# Nanobody mutations at the surface of a Mesorhizobium antitoxin domain

The target is an antitoxin Xre/MbcA/ParS-like toxin-binding domain-containing protein from Mesorhizobium, and the sequence shown may be one domain of it.

Target: MNSPTRGALALDNLELRDRFVSEVPQLTSAEIGAQAGLKTKNPYATAARWKKAGNIFSVQHRGKEYFPAFQFREGRPHPTIKKALGALPPRLSAWQRAFWFMSTNGWLADKAPADMLDDPQSIIAAAEREGEEVVG

Starting nanobody (VHH): QVQLQESGGGLVQAGGSLRLSCAASGNISGINSMGWYRQAPGKEREFVAAIYLSGTTYYADSVKGRFTISRDNAKNTVYLQMNSLKPEDTAVYYCASIFRFYWGQGTQVTVSS

Structure prediction before any mutation:
Amino acid sequence: MNSPTRGALALDNLELRDRFVSEVPQLTSAEIGAQAGLKTKNPYATAARWKKAGNIFSVQHRGKEYFPAFQFREGRPHPTIKKALGALPPRLSAWQRAFWFMSTNGWLADKAPADMLDDPQSIIAAAEREGEEVVG
Amino acid sequence: QVQLQESGGGLVQAGGSLRLSCAASGNISGINSMGWYRQAPGKEREFVAAIYLSGTTYYADSVKGRFTISRDNAKNTVYLQMNSLKPEDTAVYYCASIFRFYWGQGTQVTVSS
């Protein structure tokens, strides 16, 4: 059974990336810092720290860095994001991860992972399926 | 086969309110996160508001505090309450399943000064 996630990953191109950035709510590094309540001179520090720690991910598009907004609740990373990123194959690019979160997934009853963040066990299982060569 | 039908648009004076509705029908099992977008003549379509299945909402800066997105899952309907309308809000408003390729046909909102 071919999942829509694999189809979207195979069709990665500038048009699809343009659509992602325009259609999926995004935050900049500065907006993340502002929402976290930082009192620092460097408005980018919080996003950088969270990204380095694996708590969030970003995509680069037309010279700008974007963070899909679904990753955050009340100005903080949703804990399921780190779990999903750790379970996804490390070979996936940043854009493949972004498309994975927003594409329907057969392991999630055709829901997108971004809509399932409050069910971390299902998300982790679906993310692990992306790396398996054996039928699960 | 998912159909999205917007309603509630119209002509309103600046400072007024409108409530848009987006009813989903057909094979709606794949309808999760929903968004409102708008396009004014000669401009690119822009994001207005989003609501995820969890109930989490996001807004464009230009509408924060004036617009409220909500959903009624029993009716498969998403709403956009638009208060304190400005002439700059004049556009065709579209509902869509976010990044899932289902779009409504649009409803015109015209805010006169």

Numbering is sequential along each chain and follows no antibody scheme. Target residues are labelled as such; all other residues, and all mutations, belong to the nanobody.

In the starting model, CDR3 lies against a helical patch that includes target L16, R19, F20, E23 and M102. CDR2 covers target P25, A69, F70 and R73, and meets CDR1 at target D115. Framework residues Y37 and W103 contact target E23, while F47 rests on target P25. All structures and binding effects here are computed estimates that await experimental confirmation. Each variant is built from, and compared with, the running best.

## CDR3 and the helical patch

R100Y replaces a CDR3 arginine that packs against target T104. The predicted consequence for complex formation is a large loss. The variant cannot be placed reliably on the target, perhaps because a broad, rigid ring fits poorly where a flexible chain lay.

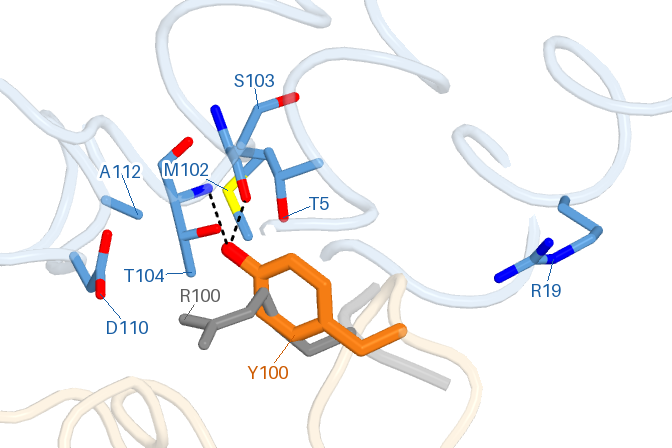
R100Y near target R19, M102 and T104, with the old side chain in gray, the new one in orange and target residues in blue. Throughout, dashed lines are the polar contacts of just the one model drawn; only those that persist from model to model count as bonds in the text.

F99Y adds a hydroxyl to the CDR3 ring that nestles among target L16, R19, F20, V24, F99 and M102, its backbone hydrogen-bonded to target E23. The mutation seems to diminish predicted affinity sharply. No dependable binding mode emerges. This largely nonpolar pocket probably offers neither room nor a partner for the hydroxyl.

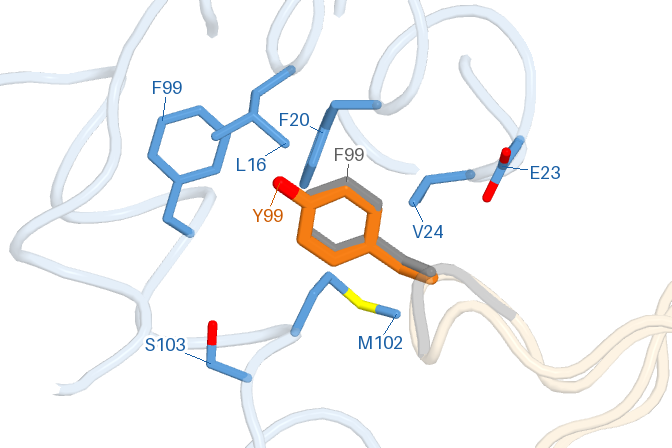
F99Y among target L16, F20, V24, F99 and M102.

## CDR2 and the surface around target P25 and R73

Y52M+S54G+Y58I alters CDR2, where Y52 packs against target F70 and A114, and S54 hydrogen-bonds to target R73. Y58 rests on target P25 and A69 and hydrogen-bonds to the latter's backbone. The computed call is much worse. The complex becomes uncertain, and this variant cannot separate the removal of the rings from that of the serine hydroxyl.

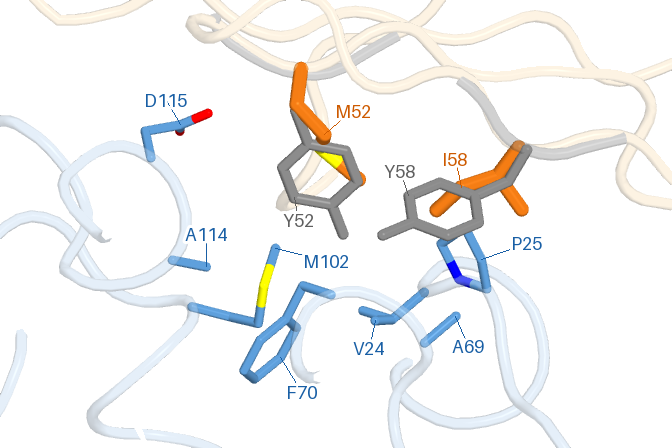
Y52M and Y58I laid onto the earlier design's pose, near target P25, A69, F70 and A114.

Y58I alone exchanges the ring on target P25 and A69 for a branched aliphatic group. Predicted binding is far weaker than that of the running best, again without a well-defined complex. This mutation is therefore enough for a large loss, plausibly because isoleucine cannot present a flat face to the proline.

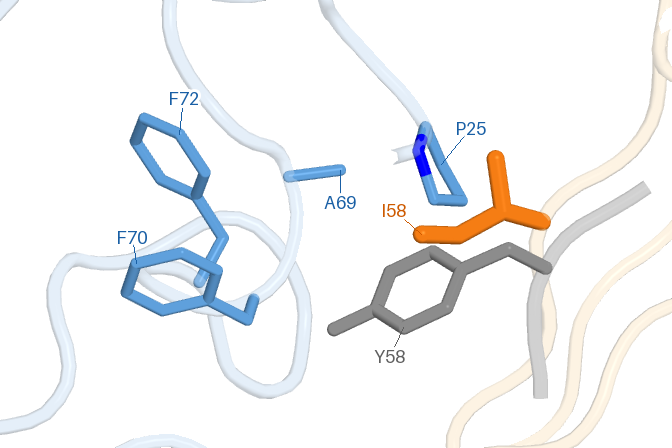
Y58I beside target P25, A69 and F70.

T56Q lengthens a CDR2 residue that packs against and hydrogen-bonds to target R73. For complex formation the prediction is a gain, and the variant becomes the running best. Q56 only grazes target F72 and R73 in this model, so the contacts do not explain the improvement.

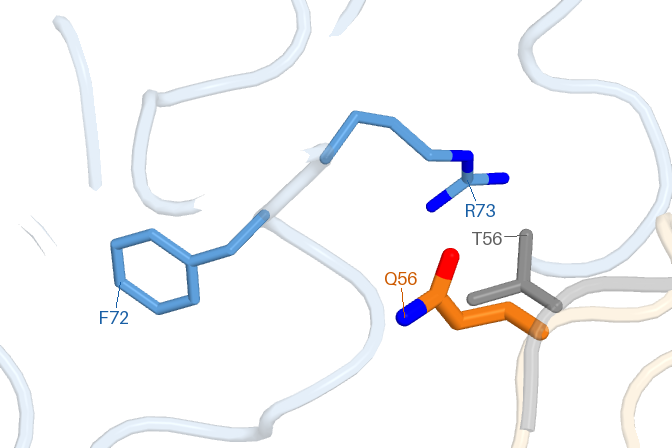
T56Q beside target F72 and R73.

## The CDR1 edge and CDR3

N32K introduces a positive charge in CDR1, where the asparagine lies against target K111 and D115. It appears to lower predicted affinity. K32 merely brushes target D115 and leaves target K111, although Q56 gains packing on target R73 and W103 on target E23. Repulsion between the lysines may outweigh any attraction to the aspartate.

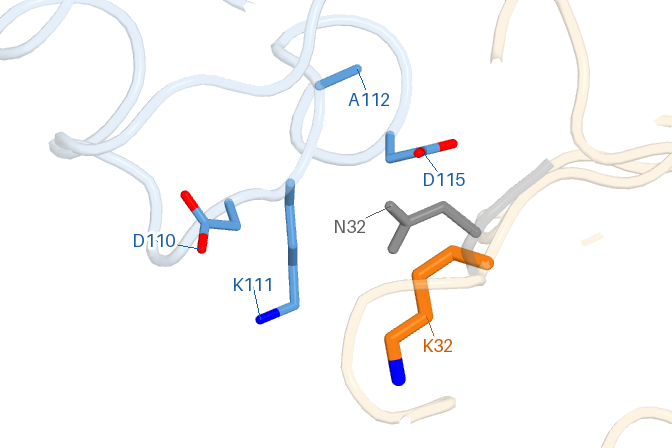
N32K near target D110, K111 and D115.

F99M puts a flexible, nonpolar chain in place of the ring in the helical pocket. The computed verdict is worse. M99 packs against target L16, R19, F20, E23 and V24 and keeps the backbone bond to target E23, but no longer reaches target F99 or M102. Q56, I98 and W103 gain contacts, while R100 loses a backbone hydrogen bond to target R19. Methionine probably fills the pocket less completely.

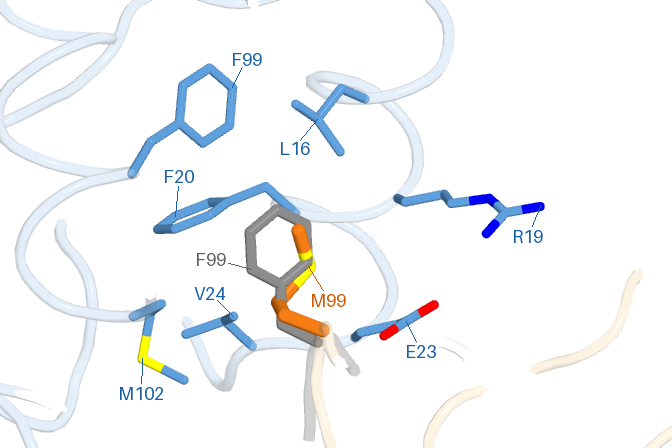
F99M among target L16, R19, F20, E23, V24, F99 and M102.

F101W enlarges a CDR3 ring that has only slight contact with target R19 in the running best. Modelled binding is on par with that design, and the mutation is not carried forward. W101 is just as loosely engaged, suggesting that the extra ring area finds little to cover.

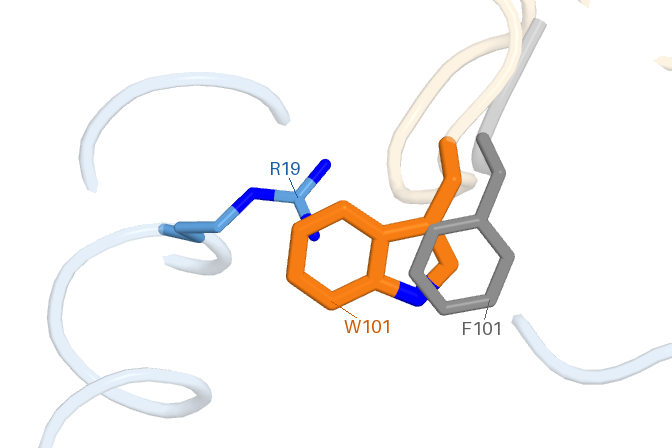
F101W beside target R19.

## Packing across the CDR loops

N32Y+Y52M+Y58L adds a ring beside target K111 and D115 and removes the CDR2 tyrosines, which together cover target P25, A69, F70 and A114. The expected effect on complex formation is a large loss, with no credible docking arrangement. The result echoes Y58I, but the other mutations may also contribute.

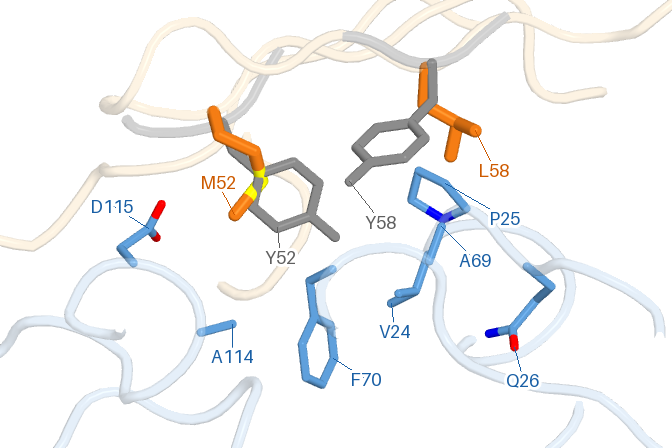
Y52M and Y58L laid onto the earlier design's pose, near target P25, A69, F70 and A114.

F99L places a shorter, branched side chain in the pocket that phenylalanine spans from target L16 to target M102. It seems to reduce predicted affinity greatly. L99 contacts target R19, F20, E23, V24 and M102 but misses target L16 and F99. Despite added contacts from Q56 and Y58, neighbouring R100 loses its hold on target R19 and T104. Hydrophobicity alone appears insufficient here; reach and shape probably matter too.

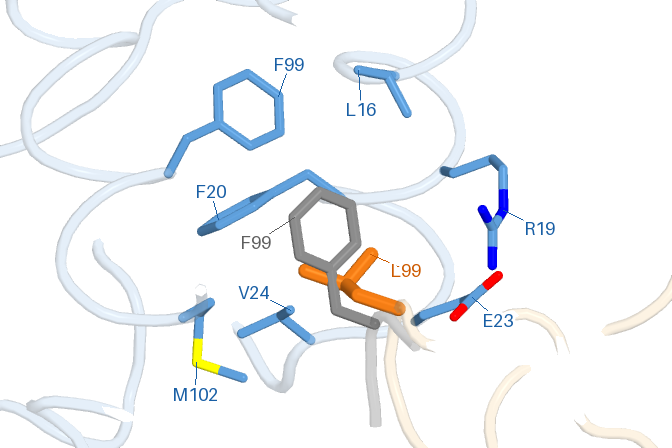
F99L among target L16, R19, F20, V24, F99 and M102.

R100T shortens the arginine, which in the running best packs on target T104 and hydrogen-bonds to the backbone of target M102, while its own backbone bonds to target R19. The computed call is better, making T56Q+R100T the running best. T100 keeps only the backbone bond, and packing is gained between Q56 and target R73 and between W103 and target E23. A compact, neutral residue may let the loop settle more easily near the positive target R19, which would also fit the result with tyrosine.

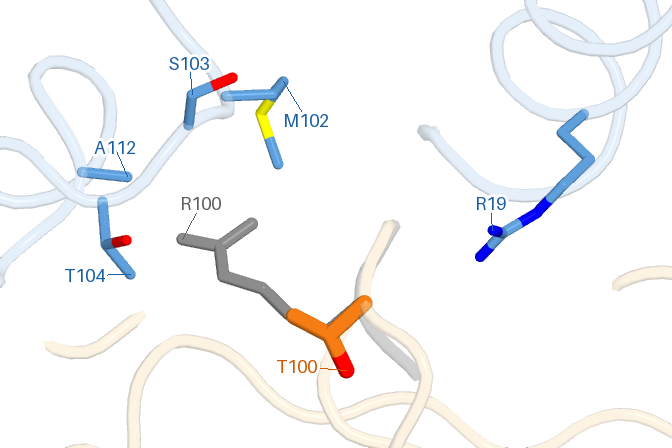
R100T near target R19, M102 and T104.

N32Y+A50R+Y52H changes the asparagine touching target K111, the CDR2 alanine on target P25, and the tyrosine over target P25, F70 and A114. Binding is predicted to be far weaker than that of the running best, and the nanobody's placement is unresolved. Crowding of the proline by a long, charged arginine is one possible cause, but no mutation is isolated.

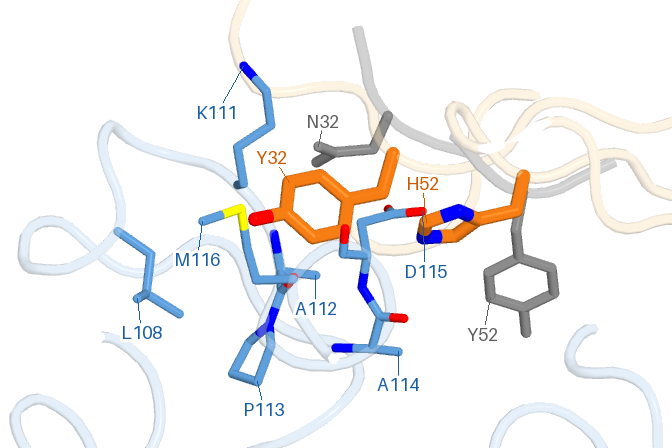
Y52H and N32Y laid onto the earlier design's pose, near target K111, A114 and D115.

A50S adds only a hydroxyl to the methyl group resting on target P25. The predicted consequence for the complex is a loss. S50 scarcely contacts the proline, whose nonpolar ring offers no hydrogen-bonding partner and probably suits alanine better.

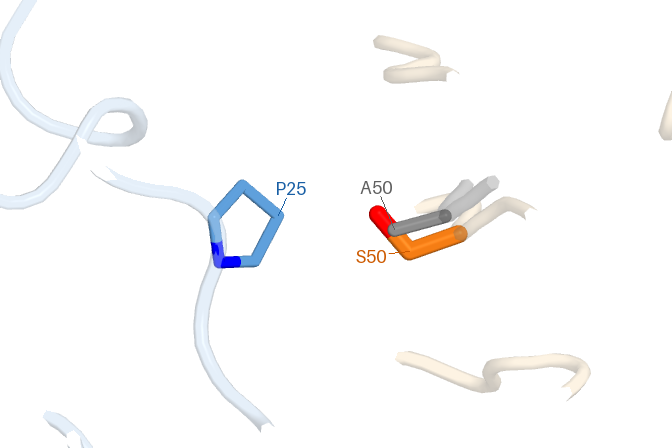
A50S beside target P25.

## Target D115 and the patch around target P25

S33H+Y58F+F99M involves all the CDRs. Beforehand, S33 hydrogen-bonds to target D115 through side chain and backbone, Y58 covers target P25 and A69 and bonds to the latter's backbone, and F99 fills the helical pocket. The combination seems to enhance predicted affinity and is carried forward as the running best.

H33 hydrogen-bonds to target D115 and packs against both it and target M102. F58 gives up the hydrogen bond but covers target P25, A69 and F70. M99 lies on target R19, F20, E23 and V24, with a backbone bond to target E23. S54 gains packing and a backbone bond to target D115, and I98 trades target M102 for target E23. Since F99M alone was unfavorable in an earlier background, the other mutations may offset it or alter its setting, but none can be credited individually.

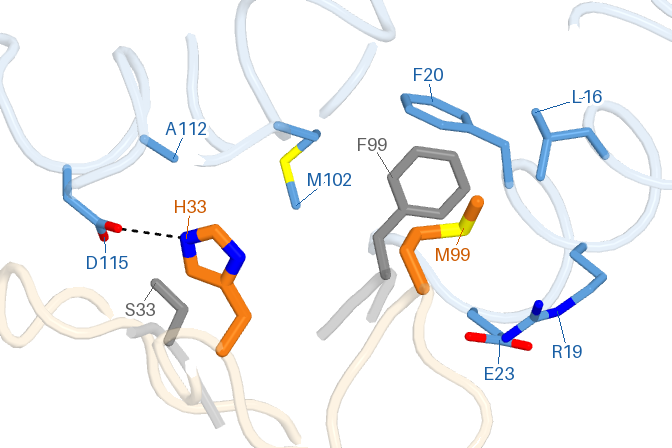
F99M and S33H with target R19, F20, E23, M102 and D115.

G30L+F58Y+T100R enlarges a CDR1 glycine that skims target T104, restores the hydroxyl on the ring over target P25, A69 and F70, and restores arginine where the backbone bonds to target R19. The computed verdict is much worse. L30 finds no lasting contact, Y58 packs as F58 did, and R100 only grazes target T104, without that backbone bond. Y52 and F101 gain packing, but Q56 loses its hydrogen bonds to target F72 and R73. The loss agrees with the earlier preference for T100, although the other mutations could share responsibility.

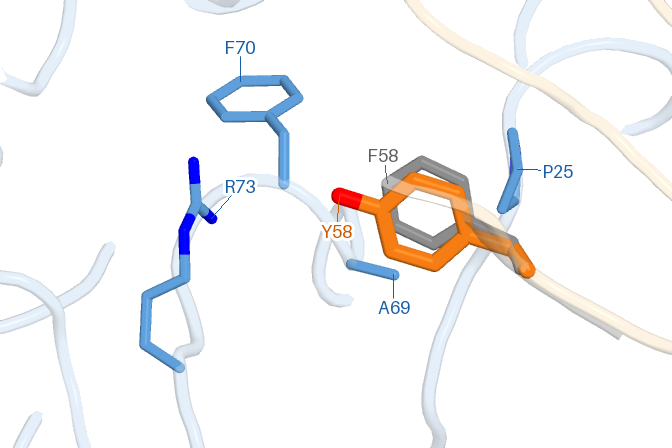
F58Y near target P25, A69, F70 and R73.

A50F+Y52W+F58Y enlarges residues that all touch target P25, with Y52 also reaching target F70 and M102, and F58 reaching target A69 and F70. Modelled binding falls far below that of the running best, and no convincing complex forms. The combined bulk probably overfills the space around the proline.

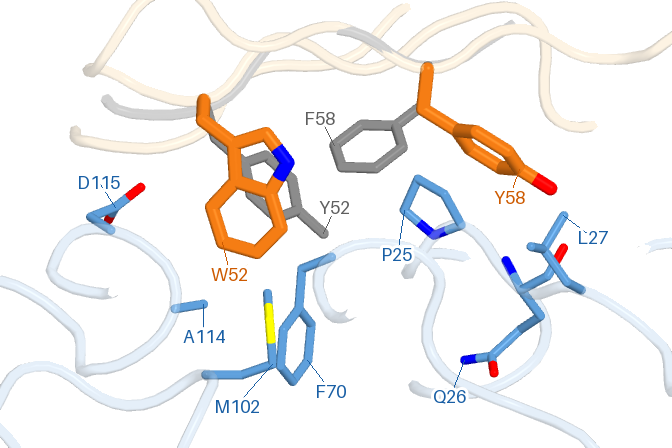
Y52W and F58Y laid onto the earlier design's pose, near target P25, F70 and M102.

H33N+Q56I+F101W replaces the histidine on target M102 and D115, the ring grazing target R19, and the glutamine that now packs on target F70 and R73 and hydrogen-bonds to target R73 and the backbone of target F72. The prediction for complex formation is a large loss. N33 only brushes target M102, A112 and D115, and I56 retains just the packing on target R73. W101 gains packing on target L16 and R19, amid mixed changes elsewhere. Because F101W alone was neutral earlier, the lost polar contacts at positions 33 and 56 are the likelier cause.

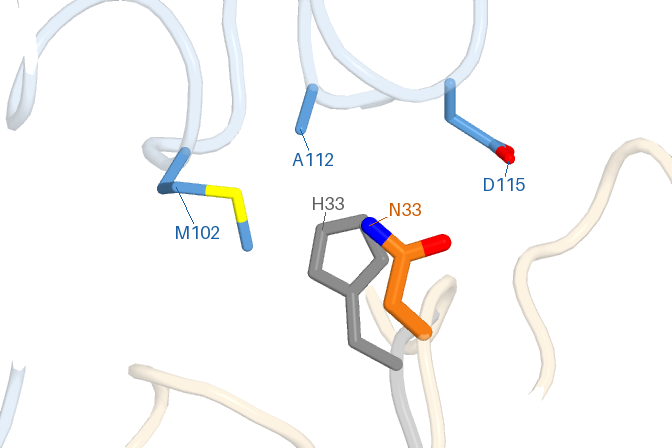
H33N near target M102, A112 and D115.

F58L substitutes an aliphatic side chain for the ring on target P25, A69 and F70. It appears to diminish predicted affinity severely, leaving the binding mode undetermined. Together with Y58I, this suggests that the patch needs a flat aromatic face.

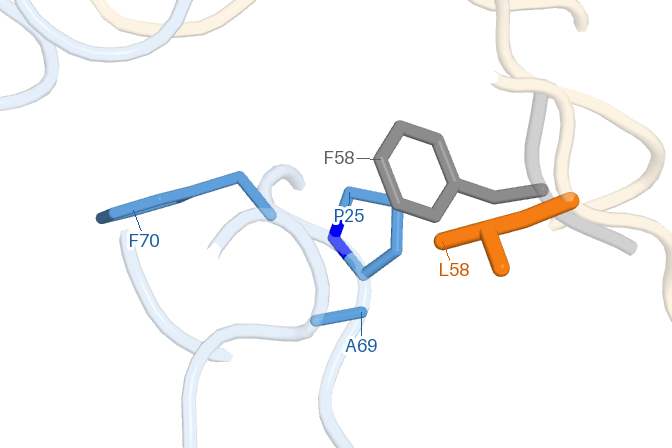
F58L beside target P25, A69 and F70.

## The whole interface

The overall best design is S33H+T56Q+Y58F+F99M+R100T. Its interface is modelled with confidence, and it is predicted to bind far better than the starting nanobody.

Final nanobody: QVQLQESGGGLVQAGGSLRLSCAASGNISGINHMGWYRQAPGKEREFVAAIYLSGQTFYADSVKGRFTISRDNAKNTVYLQMNSLKPEDTAVYYCASIMTFYWGQGTQVTVSS

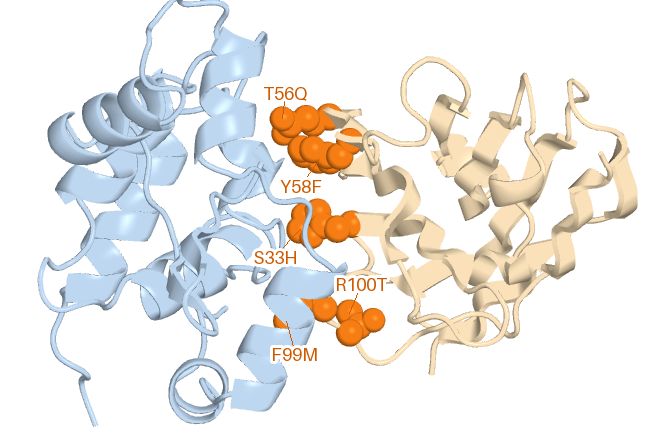
The whole final complex, with the target in pale blue, the nanobody in pale orange and side chains that differ from the start as orange spheres.

Around target P25, A69 and F70, the predictions favor an aromatic ring at position 58, with or without a hydroxyl, and a small nonpolar residue at position 50. F47 and Y52 complete this patch. Every variant replacing Y52 is predicted to bind much more weakly, though each also carries other mutations.

In the helical pocket, they favor a nonpolar residue with good reach at position 99. Phenylalanine leads among single substitutions, and methionine is supported only alongside H33 and F58. Position 100 prefers compact threonine, with its backbone bonded to target R19, while position 101 tolerates phenylalanine or tryptophan. Y37, I98 and W103 surround target E23 and are never varied.

At the polar margins, the predictions favor glutamine at position 56 near target F72 and R73. With less direct support, they also favor histidine at position 33, which joins the L53 and S54 backbones in bonding to target D115. They argue against lysine at 32, serine at 50, isoleucine or leucine at 58, tyrosine or leucine at 99, tyrosine at 100, and several enlarged side chains crowded around target P25.